The target is a winged helix-turn-helix transcriptional regulator from Nitrososphaera, shown here as a sequence that may be one domain of it.

Target sequence: MKRDRRNFYPSLRVISKILRILLENPTITRTDLCQKAGLNYSRFLNHLDWLGQKGIIELKLDSCRVVVTLTKNGREFTMMLNQNNIR

Starting nanobody, numbered like the target by simple position along the chain: QVQLQESGGGLVEAGGSLRLSCLGSGLTIAIFSTGWFRQAPGKEREFVASITWSGRTTNYADSVKGRFTISRDNAKNTVYLQMSSLKPEDTAVYYCAGRYGISYKVWGQGTQVTVSS

The two are predicted to dock like this:
């Protein structure tokens, strides 16, 4: 029997990169975020899902676009990573 | 404004199957994770299953693993809960909910599922 697809393990380096981009770009589309992070789309979506599950990001409608934003907890998490010198 | 509407509940014999639907409005279901919860009389509401906005990640309560499957159809703006091998213990009002940030802020009105022996 096939195992549950929830066995994804995120890369801390990738997480940190996405979060830095979100700090600099408070409202950014998924496509632009993926491009700025330099990730293939599948890897990007897996990391974005993980971030959403942890309550670090959320999706919102901004005018007629879907954008990615940091939650309050996500901003706190990001600041913690920066203070602990995560590149 | 986001609204969620459950359907598909009813009376079913033990061992039977039902499919619940959670219909959203506009593009809204595509921007949040959707969860199913249930509440039996005299009990607190409990988590049943969830699916991320992308559909790539699902989670299940241990009590329903292997029997329930959550899925989504973005073209119909709908999330489904396929329930199989139903037990009397599954009798409850089932709610779908949408998650913004760290909390479920949008709730449906609920649909009754009754499983008879």
């Amino acid at each position: 029997m096939k195992r549950d697809r929830r066995n994804f393990y995120p890369s801390l380096r990738v997480i940190s990169k996405i979060l830095r981009i979100l700090l600099e770009n408070p409202t950014i589309t998924r496509t632009d975020l993926c491009q700025k992070a330099g990730l293939n789309y599948s890897r990007f979506l897996n990391h974005l899902d993980w971030l959403g599950q942890k309550g670090i990001i959320e999706l919102k409608l901004d005018s007629c676009r879907v954008v990615v934003t940091l939650t309050k907890n996500g901003r706190e998490f990001t600041m913690m990573l920066n203070q602990n010198n995560i590149r | 404004q986001v609204q969620l509407q459950e359907s598909g509940g009813g009376l079913v014999e033990a061992g039977g199957s039902l499919r619940l639907s959670c219909l959203g409005s506009g593009l809204t279901i595509a921007i949040f994770s959707t969860g199913w919860f249930r509440q039996a009389p005299g009990k607190e509401r409990e988590f049943v299953a969830s699916i991320t906005w992308s559909g790539r990640t699902t989670n299940y309560a241990d009590s329903v693993k292997g029997r329930f499957t959550i899925s989504r159809d973005n073209a119909k703006n709908t999330v489904y809960l396929q329930m199989s091998s139903l037990k009397p213990e599954d009798t409850a009002v089932y709610y779908c909910a949408g998650r913004y940030g760290i909390s479920y802020k949008v709730w449906g009105q609920g649909t009754q599922v009754t499983v008879s022996s």

Everything below, structures and outcomes alike, is computed prediction; no binding was measured in any assay.

### Variant 1: position 100

The first parent is the starting nanobody itself. The substitution is serine in place of Tyr100, in the binder's CDR3 loop. In the parent, Tyr100 makes only a glancing contact with the target's Glu58.

The result is a predicted gain, and the variant becomes the new parent. In the model, Ser100 hydrogen-bonds to Glu58. A small hydroxyl side chain may suit this acidic neighbour better than a bulky aromatic ring that was making little use of it.

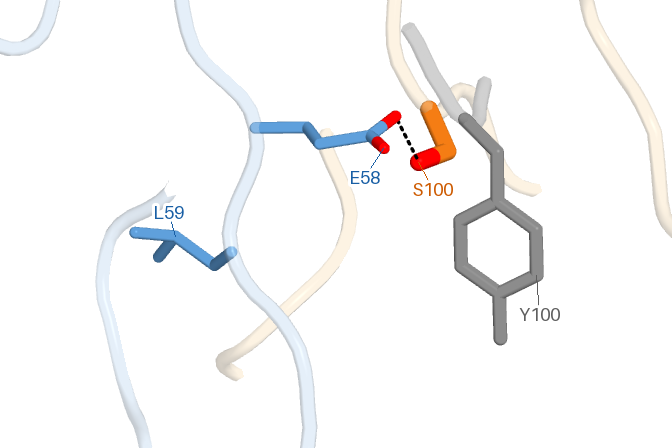
Serine in place of Tyr100, with the old side chain in gray, the new one in orange, and the target's Glu58 and Leu59 in blue. Throughout, dashed lines are the polar contacts of just the one model drawn; the text counts only contacts that most of the models share.

### Variant 2: position 31

This variant puts proline in place of Ile31, in CDR1. Ile31 rests against two nonpolar target residues, Leu59 and Val66, both on the strand side of the site.

Here the outcome is a predicted loss, and the parent stays as it was. The model no longer settles on a binding pose it can trust, so proline's contacts can't be read. Proline is smaller than isoleucine and stiffens the backbone, and either property could plausibly disturb this nonpolar contact.

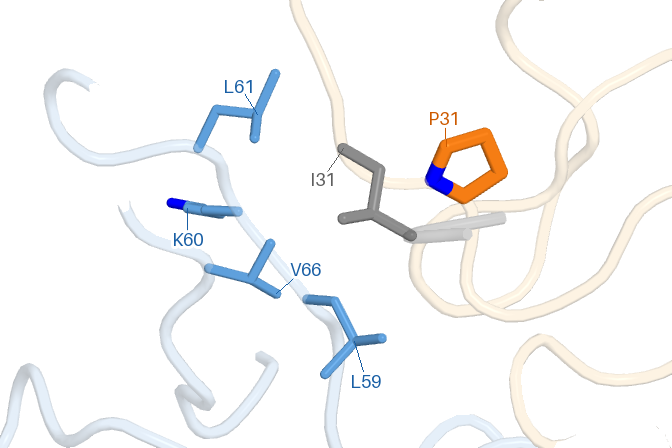
Proline in place of Ile31, near the target's Leu59, Lys60, Leu61 and Val66.

### Variant 3: positions 27, 52 and 57

Three substitutions arrive together: methionine in place of Leu27 in CDR1, and tyrosine in place of Thr52 and aspartate in place of Thr57, both in CDR2. In the parent, Leu27 lies against the target's Leu61. Thr52 hydrogen-bonds to Asp49 and also touches Gln53, while Thr57 only grazes those same two residues.

The three together bring a large predicted loss, so the parent is kept. No reliable pose emerges. One likely contributor is charge, since Asp57 would place a negative group near the target's negative Asp49, but the variant can't show how much each substitution matters.

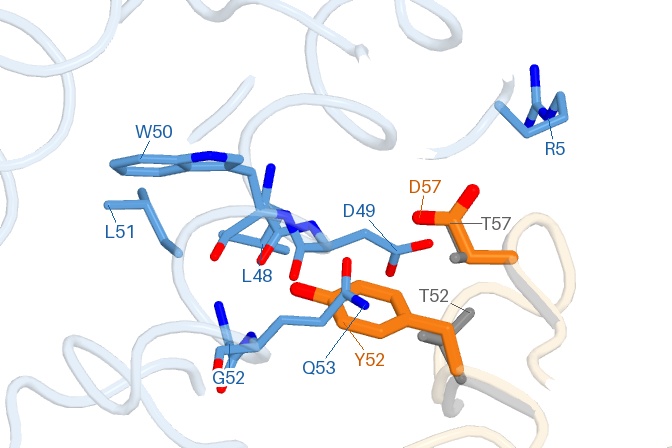
Tyrosine in place of Thr52 and aspartate in place of Thr57, laid onto the parent's pose, near the target's Asp49 and Gln53.

### Variant 4: position 54

Asparagine replaces Ser54, in the middle of CDR2. The parent's serine hydrogen-bonds to the target's Asp49.

A large predicted loss follows from this single substitution, and the parent is unchanged. The modelled pose is too uncertain to say what Asn54 touches. Asparagine is also polar, so polarity alone doesn't seem to be enough; its greater bulk may fit poorly here.

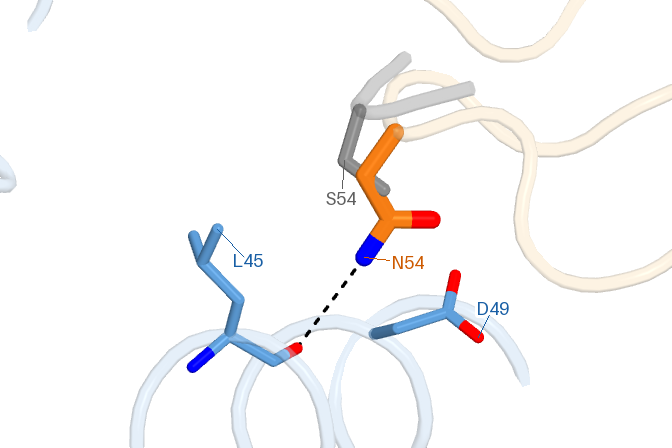
Asparagine in place of Ser54, near the target's Leu45 and Asp49.

### Variant 5: positions 52, 53 and 56

This variant changes three CDR2 residues: glycine in place of Thr52, valine in place of Trp53, and phenylalanine in place of Arg56. In the parent, Thr52 hydrogen-bonds to Asp49 and touches Gln53. Trp53 spreads over Arg30, Leu45, Leu48 and Leu59. Arg56 hydrogen-bonds to Ser42 and Asn46 and lies along Leu45.

Together they give a predicted gain, and the variant becomes the parent. Gly52 now only brushes Asp49. Val53 touches Gly52 and Leu59 of the target, and its backbone hydrogen-bonds to Asp49. Phe56 covers Ser42, Leu45 and Asn46. Nearby, the backbone of Ser54 also gains a hydrogen bond to Asp49, while Leu27 loses its contact with Leu61. A nonpolar ring beside Leu45 is a reasonable match, but the gain belongs to the trio and can't be assigned to any one member.

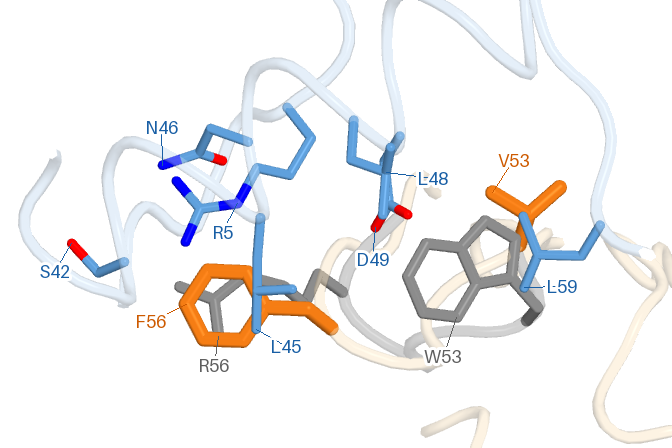
Valine in place of Trp53 and phenylalanine in place of Arg56, near the target's Ser42, Leu45, Asn46, Asp49 and Leu59.

### Variant 6: positions 54, 58 and 102

Asparagine in place of Ser54 returns, now on the new parent, alongside arginine in place of Thr58 in CDR2 and phenylalanine in place of Ile102 in CDR3. Ser54 hydrogen-bonds to Asp49 through both its side chain and its backbone. Thr58 has no steady target contact, and Ile102 lightly touches Lys54 and Gly55.

The prediction is a large loss; the parent stands. Yet the model shows plenty of contacts: Asn54 hydrogen-bonds to Arg30 and Asp49, Arg58 reaches Met1, and Phe102 lies against Lys54, Gly55 and Asn73. Thr57, however, loses its side-chain hydrogen bond to Asp49 and its contact with Asn46. The contacts alone don't settle why the design falls so far, though disturbing Thr57 may be part of it.

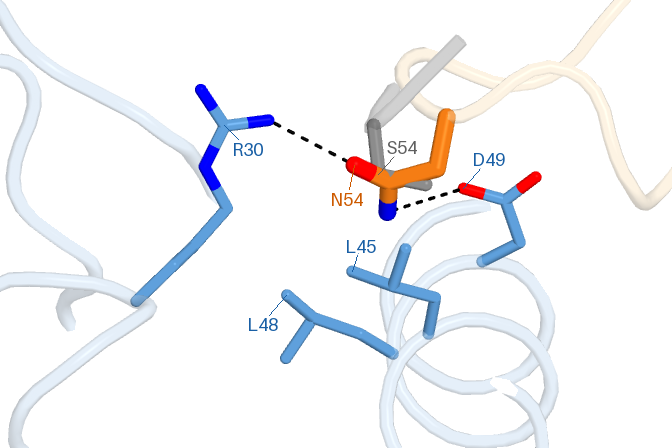
Asparagine in place of Ser54, near the target's Arg30, Leu45, Leu48 and Asp49.

### Variant 7: positions 31, 53 and 99

The substitutions are valine in place of Ile31, alanine in place of Val53, and glycine in place of Arg99 in CDR3. Ile31 sits against Leu59, Lys60, Leu61 and Val66. Val53 touches Gly52 and Leu59 and hydrogen-bonds to Asp49 through its backbone. The side chain of Arg99 hydrogen-bonds to the backbone of Gln53.

This combination carries a large predicted loss and leaves the parent in place, with no dependable pose to examine. All three new side chains are smaller than the old ones, so the interface has probably given up too much contact at once. Which reduction hurts most remains open.

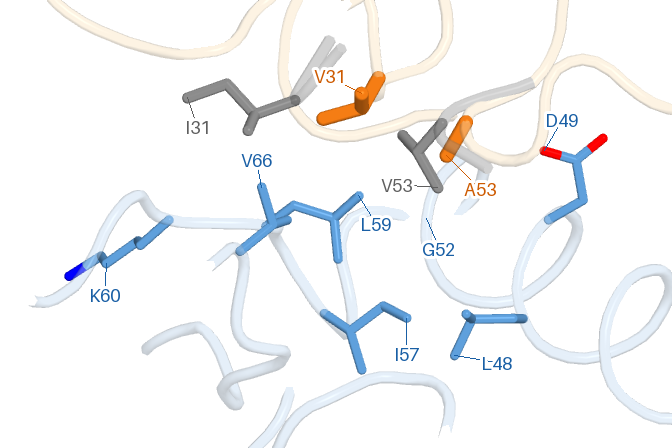
Alanine in place of Val53 and valine in place of Ile31, near the target's Asp49, Gly52, Leu59, Lys60 and Val66.

### Variant 8: position 54

A single substitution puts threonine in place of Ser54. As before, the parent's serine hydrogen-bonds to Asp49 through both side chain and backbone.

The prediction is a large gain, and this variant takes over as the parent. Thr54 keeps both hydrogen bonds to Asp49 and adds contact with Leu45 and Leu48. Threonine is essentially serine with an extra methyl group, so the likely benefit is added nonpolar contact without giving up the hydroxyl.

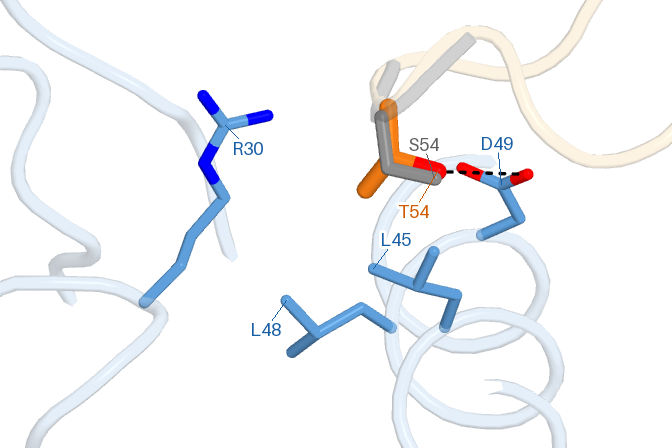
Threonine in place of Ser54, near the target's Arg30, Leu45, Leu48 and Asp49.

### Variant 9: positions 30, 57 and 99

Tyrosine replaces Ala30 in CDR1, serine replaces Thr57, and lysine replaces Arg99. Ala30 barely meets Leu59. Thr57 touches Asn46 and hydrogen-bonds to Asp49 through side chain and backbone, and the Arg99 side chain hydrogen-bonds to the backbone of Gln53.

Taken together, these changes produce a large predicted loss, and the parent carries on. The pose is unreliable. Serine keeps a hydroxyl and lysine keeps a positive charge, so if either is at fault, the finer differences in size and shape matter. The bulky Tyr30 is an equally possible cause.

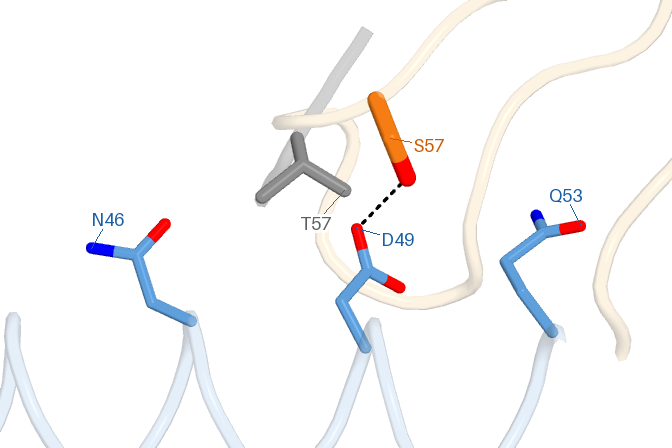
Serine in place of Thr57, near the target's Asn46, Asp49 and Gln53.

### Variant 10: position 55

Lysine takes the place of Gly55, at the tip of CDR2. The glycine makes only slight contact with Asp49.

Even alone, the substitution gives a large predicted loss, so the parent is retained. A positive lysine near a negative aspartate might sound attractive, but the model finds no trustworthy pose. Glycine lets a backbone adopt shapes that other residues resist, so the lysine may upset the loop itself; the contacts can't confirm this.

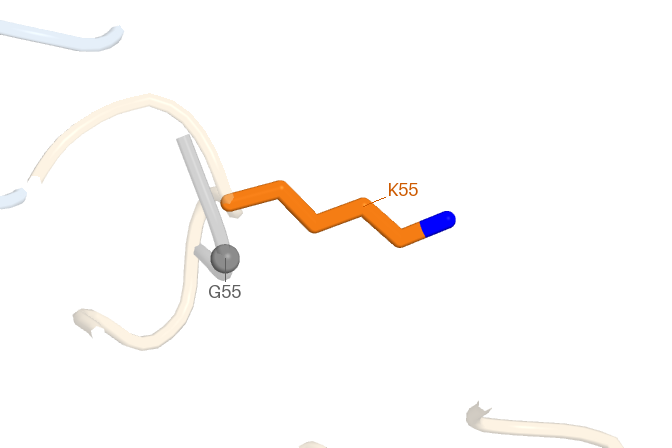
Lysine in place of Gly55, laid onto the parent's pose, with no target residue close enough to be drawn.

### Variant 11: position 53

Alanine in place of Val53 is now tried by itself. Val53 lies against Leu59, and its backbone hydrogen-bonds to Asp49.

The outcome is a large predicted loss, and the parent does not change. Again the pose can't be trusted. Since alanine is still nonpolar but smaller, the probable cost is lost contact with Leu59.

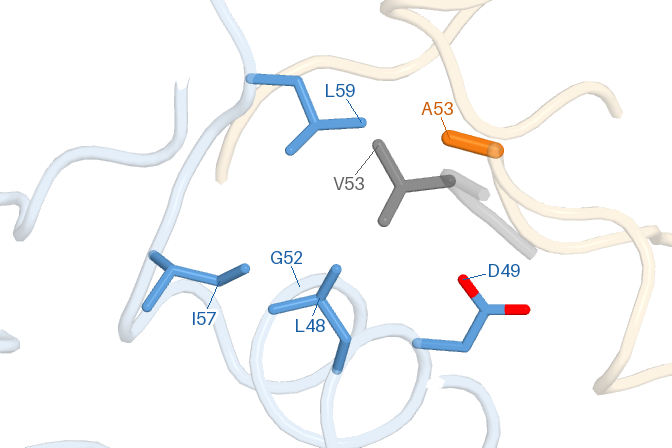
Alanine in place of Val53, near the target's Leu48, Asp49, Gly52, Ile57 and Leu59.

### Variant 12: positions 28, 52 and 53

Alanine replaces Thr28 in CDR1, serine replaces Gly52, and phenylalanine replaces Val53. Thr28 rests on Leu61, Gly52 just grazes Asp49, and Val53 makes the Leu59 and Asp49 contacts already described.

A large predicted loss results, with the parent unaltered. Ser52 does gain a hydrogen bond to Asp49, and Phe53 touches Leu48, Gly52 and Leu59. But the whole pose shifts: Ala28 has no steady contact, and Thr54 loses both Leu48 and its backbone hydrogen bond to Asp49. The extra bulk at 52 and 53 may have pushed the loop out of place, though the three substitutions can't be separated.

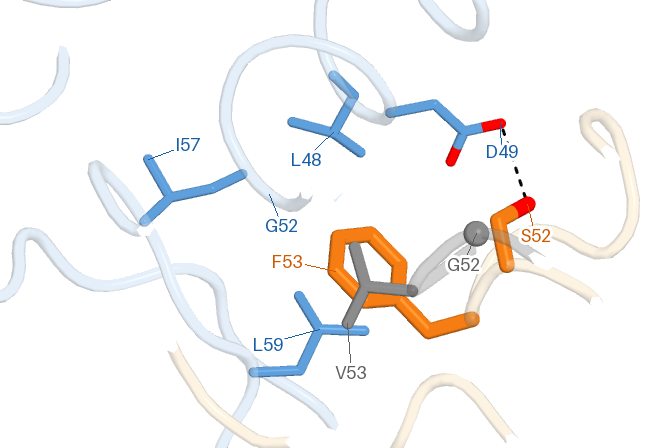
Phenylalanine in place of Val53 and serine in place of Gly52, near the target's Leu48, Asp49, Gly52 and Leu59.

### Variant 13: positions 31, 53 and 57

This set is threonine in place of Ile31, tryptophan in place of Val53, and asparagine in place of Thr57. Ile31 covers Leu59, Leu61 and Val66; Val53 meets Leu59; Thr57 touches Asn46 and hydrogen-bonds to Asp49.

The model predicts a large loss, and the parent holds its place. No firm pose is available. Threonine is more polar than isoleucine, a poorer match for three nonpolar neighbours, but the other two changes may contribute as much.

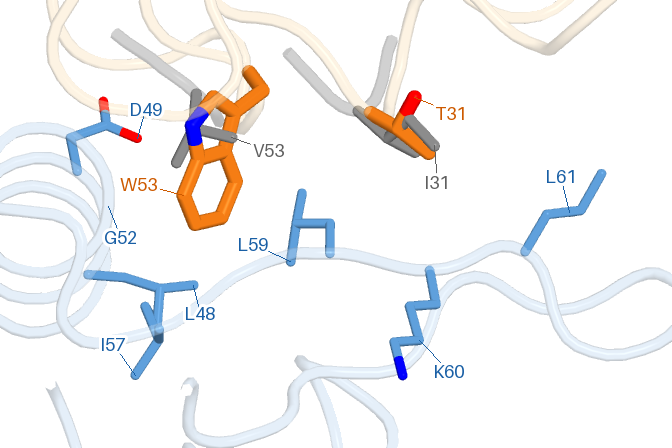
Tryptophan in place of Val53 and threonine in place of Ile31, near the target's Leu48, Asp49, Leu59 and Leu61.

### Variant 14: position 56

Methionine stands in place of Phe56, whose ring covers Ser42, Leu45 and Asn46.

There is a predicted loss, so phenylalanine stays in the parent. Met56 still reaches Leu45 and Asn46, and its backbone hydrogen-bonds to Asp49; Ser100 also picks up a hydrogen bond to Glu58. What goes missing is the contact with Ser42, perhaps because a flexible chain covers this patch less well than an aromatic ring.

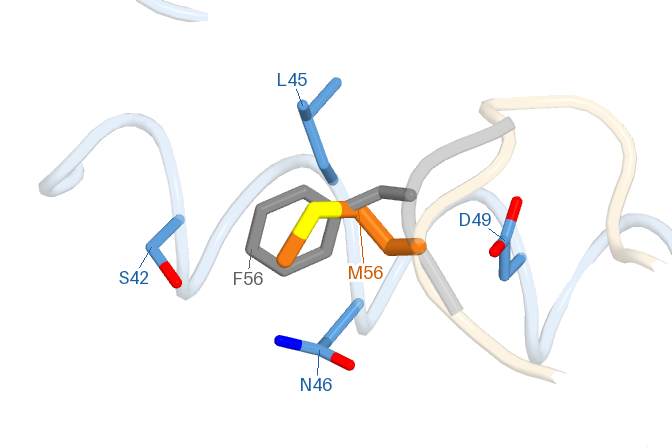
Methionine in place of Phe56, near the target's Ser42, Leu45, Asn46 and Asp49.

### Variant 15: position 56

Serine is the next substitution for Phe56, facing the same Ser42, Leu45 and Asn46.

This time the predicted loss is large, and the parent remains. Ser56 hydrogen-bonds to Asn46 and still touches Leu45, and its backbone hydrogen-bonds to Asp49. Those new polar contacts apparently don't repay the loss of a large nonpolar surface.

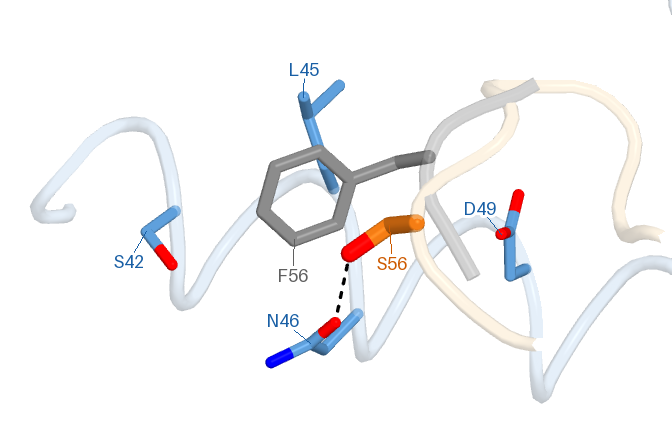
Serine in place of Phe56, near the target's Ser42, Leu45, Asn46 and Asp49.

### Variant 16: positions 31, 52 and 99

Tyrosine replaces Ile31, histidine replaces Gly52, and asparagine replaces Arg99. The parent's Ile31 covers Leu59, Leu61 and Val66, Gly52 skims Asp49, and the Arg99 side chain hydrogen-bonds to the backbone of Gln53.

The three bring a large predicted loss, and the parent is carried forward. The pose is again unclear. Asparagine is shorter than arginine and uncharged, so it may not reach Gln53 as well, but the bulk added at 31 and 52 could matter just as much.

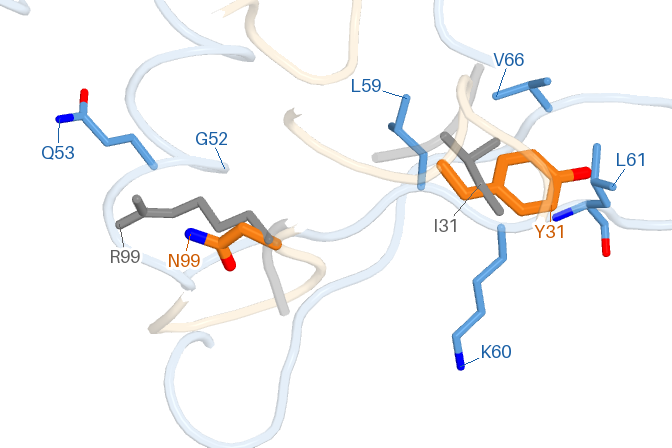
Tyrosine in place of Ile31 and asparagine in place of Arg99, laid onto the parent's pose, near the target's Gln53, Leu59, Leu61 and Val66.

### Variant 17: position 102

Valine replaces Ile102, in CDR3, where the isoleucine lies against Lys54.

The prediction shows essentially no change, and the parent keeps its isoleucine. Val102 makes light contact with Gln53, Lys54 and Gly55. The two side chains are both branched and nonpolar, which probably explains why the swap matters so little.

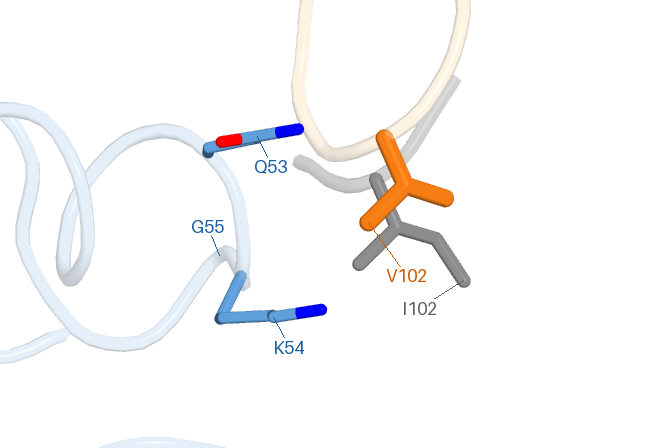
Valine in place of Ile102, near the target's Gln53, Lys54 and Gly55.

### What this target wants from a binder

The overall best is the parent established by variant 8, a large predicted gain over the starting nanobody. It carries Gly52, Val53, Thr54, Phe56 and Ser100.

Best design: QVQLQESGGGLVEAGGSLRLSCLGSGLTIAIFSTGWFRQAPGKEREFVASIGVTGFTTNYADSVKGRFTISRDNAKNTVYLQMSSLKPEDTAVYYCAGRSGISYKVWGQGTQVTVSS

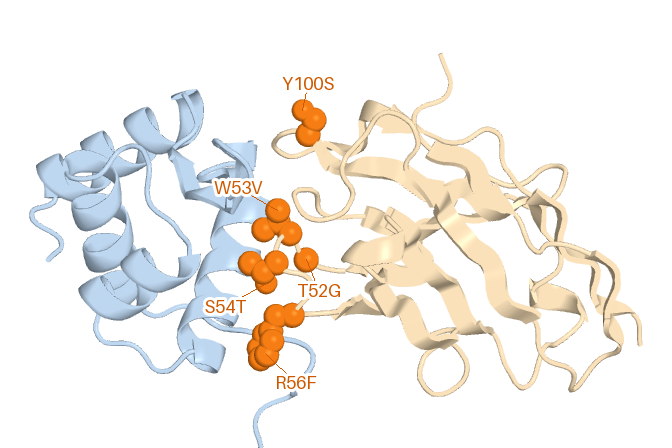
The whole final complex, with the target in pale blue, the binder in pale orange, and the side chains that differ from the start as orange spheres.

The predictions favor a CDR2 loop that fits closely around the target's Asp49 and its nonpolar neighbours. Position 54 is the clearest case: it wants a small side chain with both a hydroxyl and a methyl. Threonine beats serine, while asparagine fails alone and in company.

Position 53 favors valine. Alanine alone is too small, and the larger phenylalanine and tryptophan appear only in losing combinations. Position 56 favors an aromatic, nonpolar side chain over Leu45, with methionine worse and serine much worse. The swaps that brought in Gly52, Val53 and Phe56 came together, so their separate shares of that gain are unknown. Gly55 is best left alone, at least as far as lysine shows.

In CDR1, position 31 appears to need a bulky aliphatic side chain against Leu59, Leu61 and Val66. Proline alone is worse; valine, threonine and tyrosine were tried only alongside other changes. The same doubt covers Thr57, which contacts Asn46 and Asp49, and Arg99, which holds the backbone of Gln53: every variant that altered them lost, but never through that change alone.

Position 102 is more forgiving, accepting isoleucine or valine. Ser100 improves on tyrosine, but its hydrogen bond to Glu58 is absent from the final model and reappears in losing variants, so that bond is not a dependable guide. Finally, the binder's Lys65 sits close to the target's Arg6, a pairing of like charges that no variant tested.

The broader lesson is to avoid trading a good fit for extra polar contacts: several variants gained hydrogen bonds and were still predicted to be worse.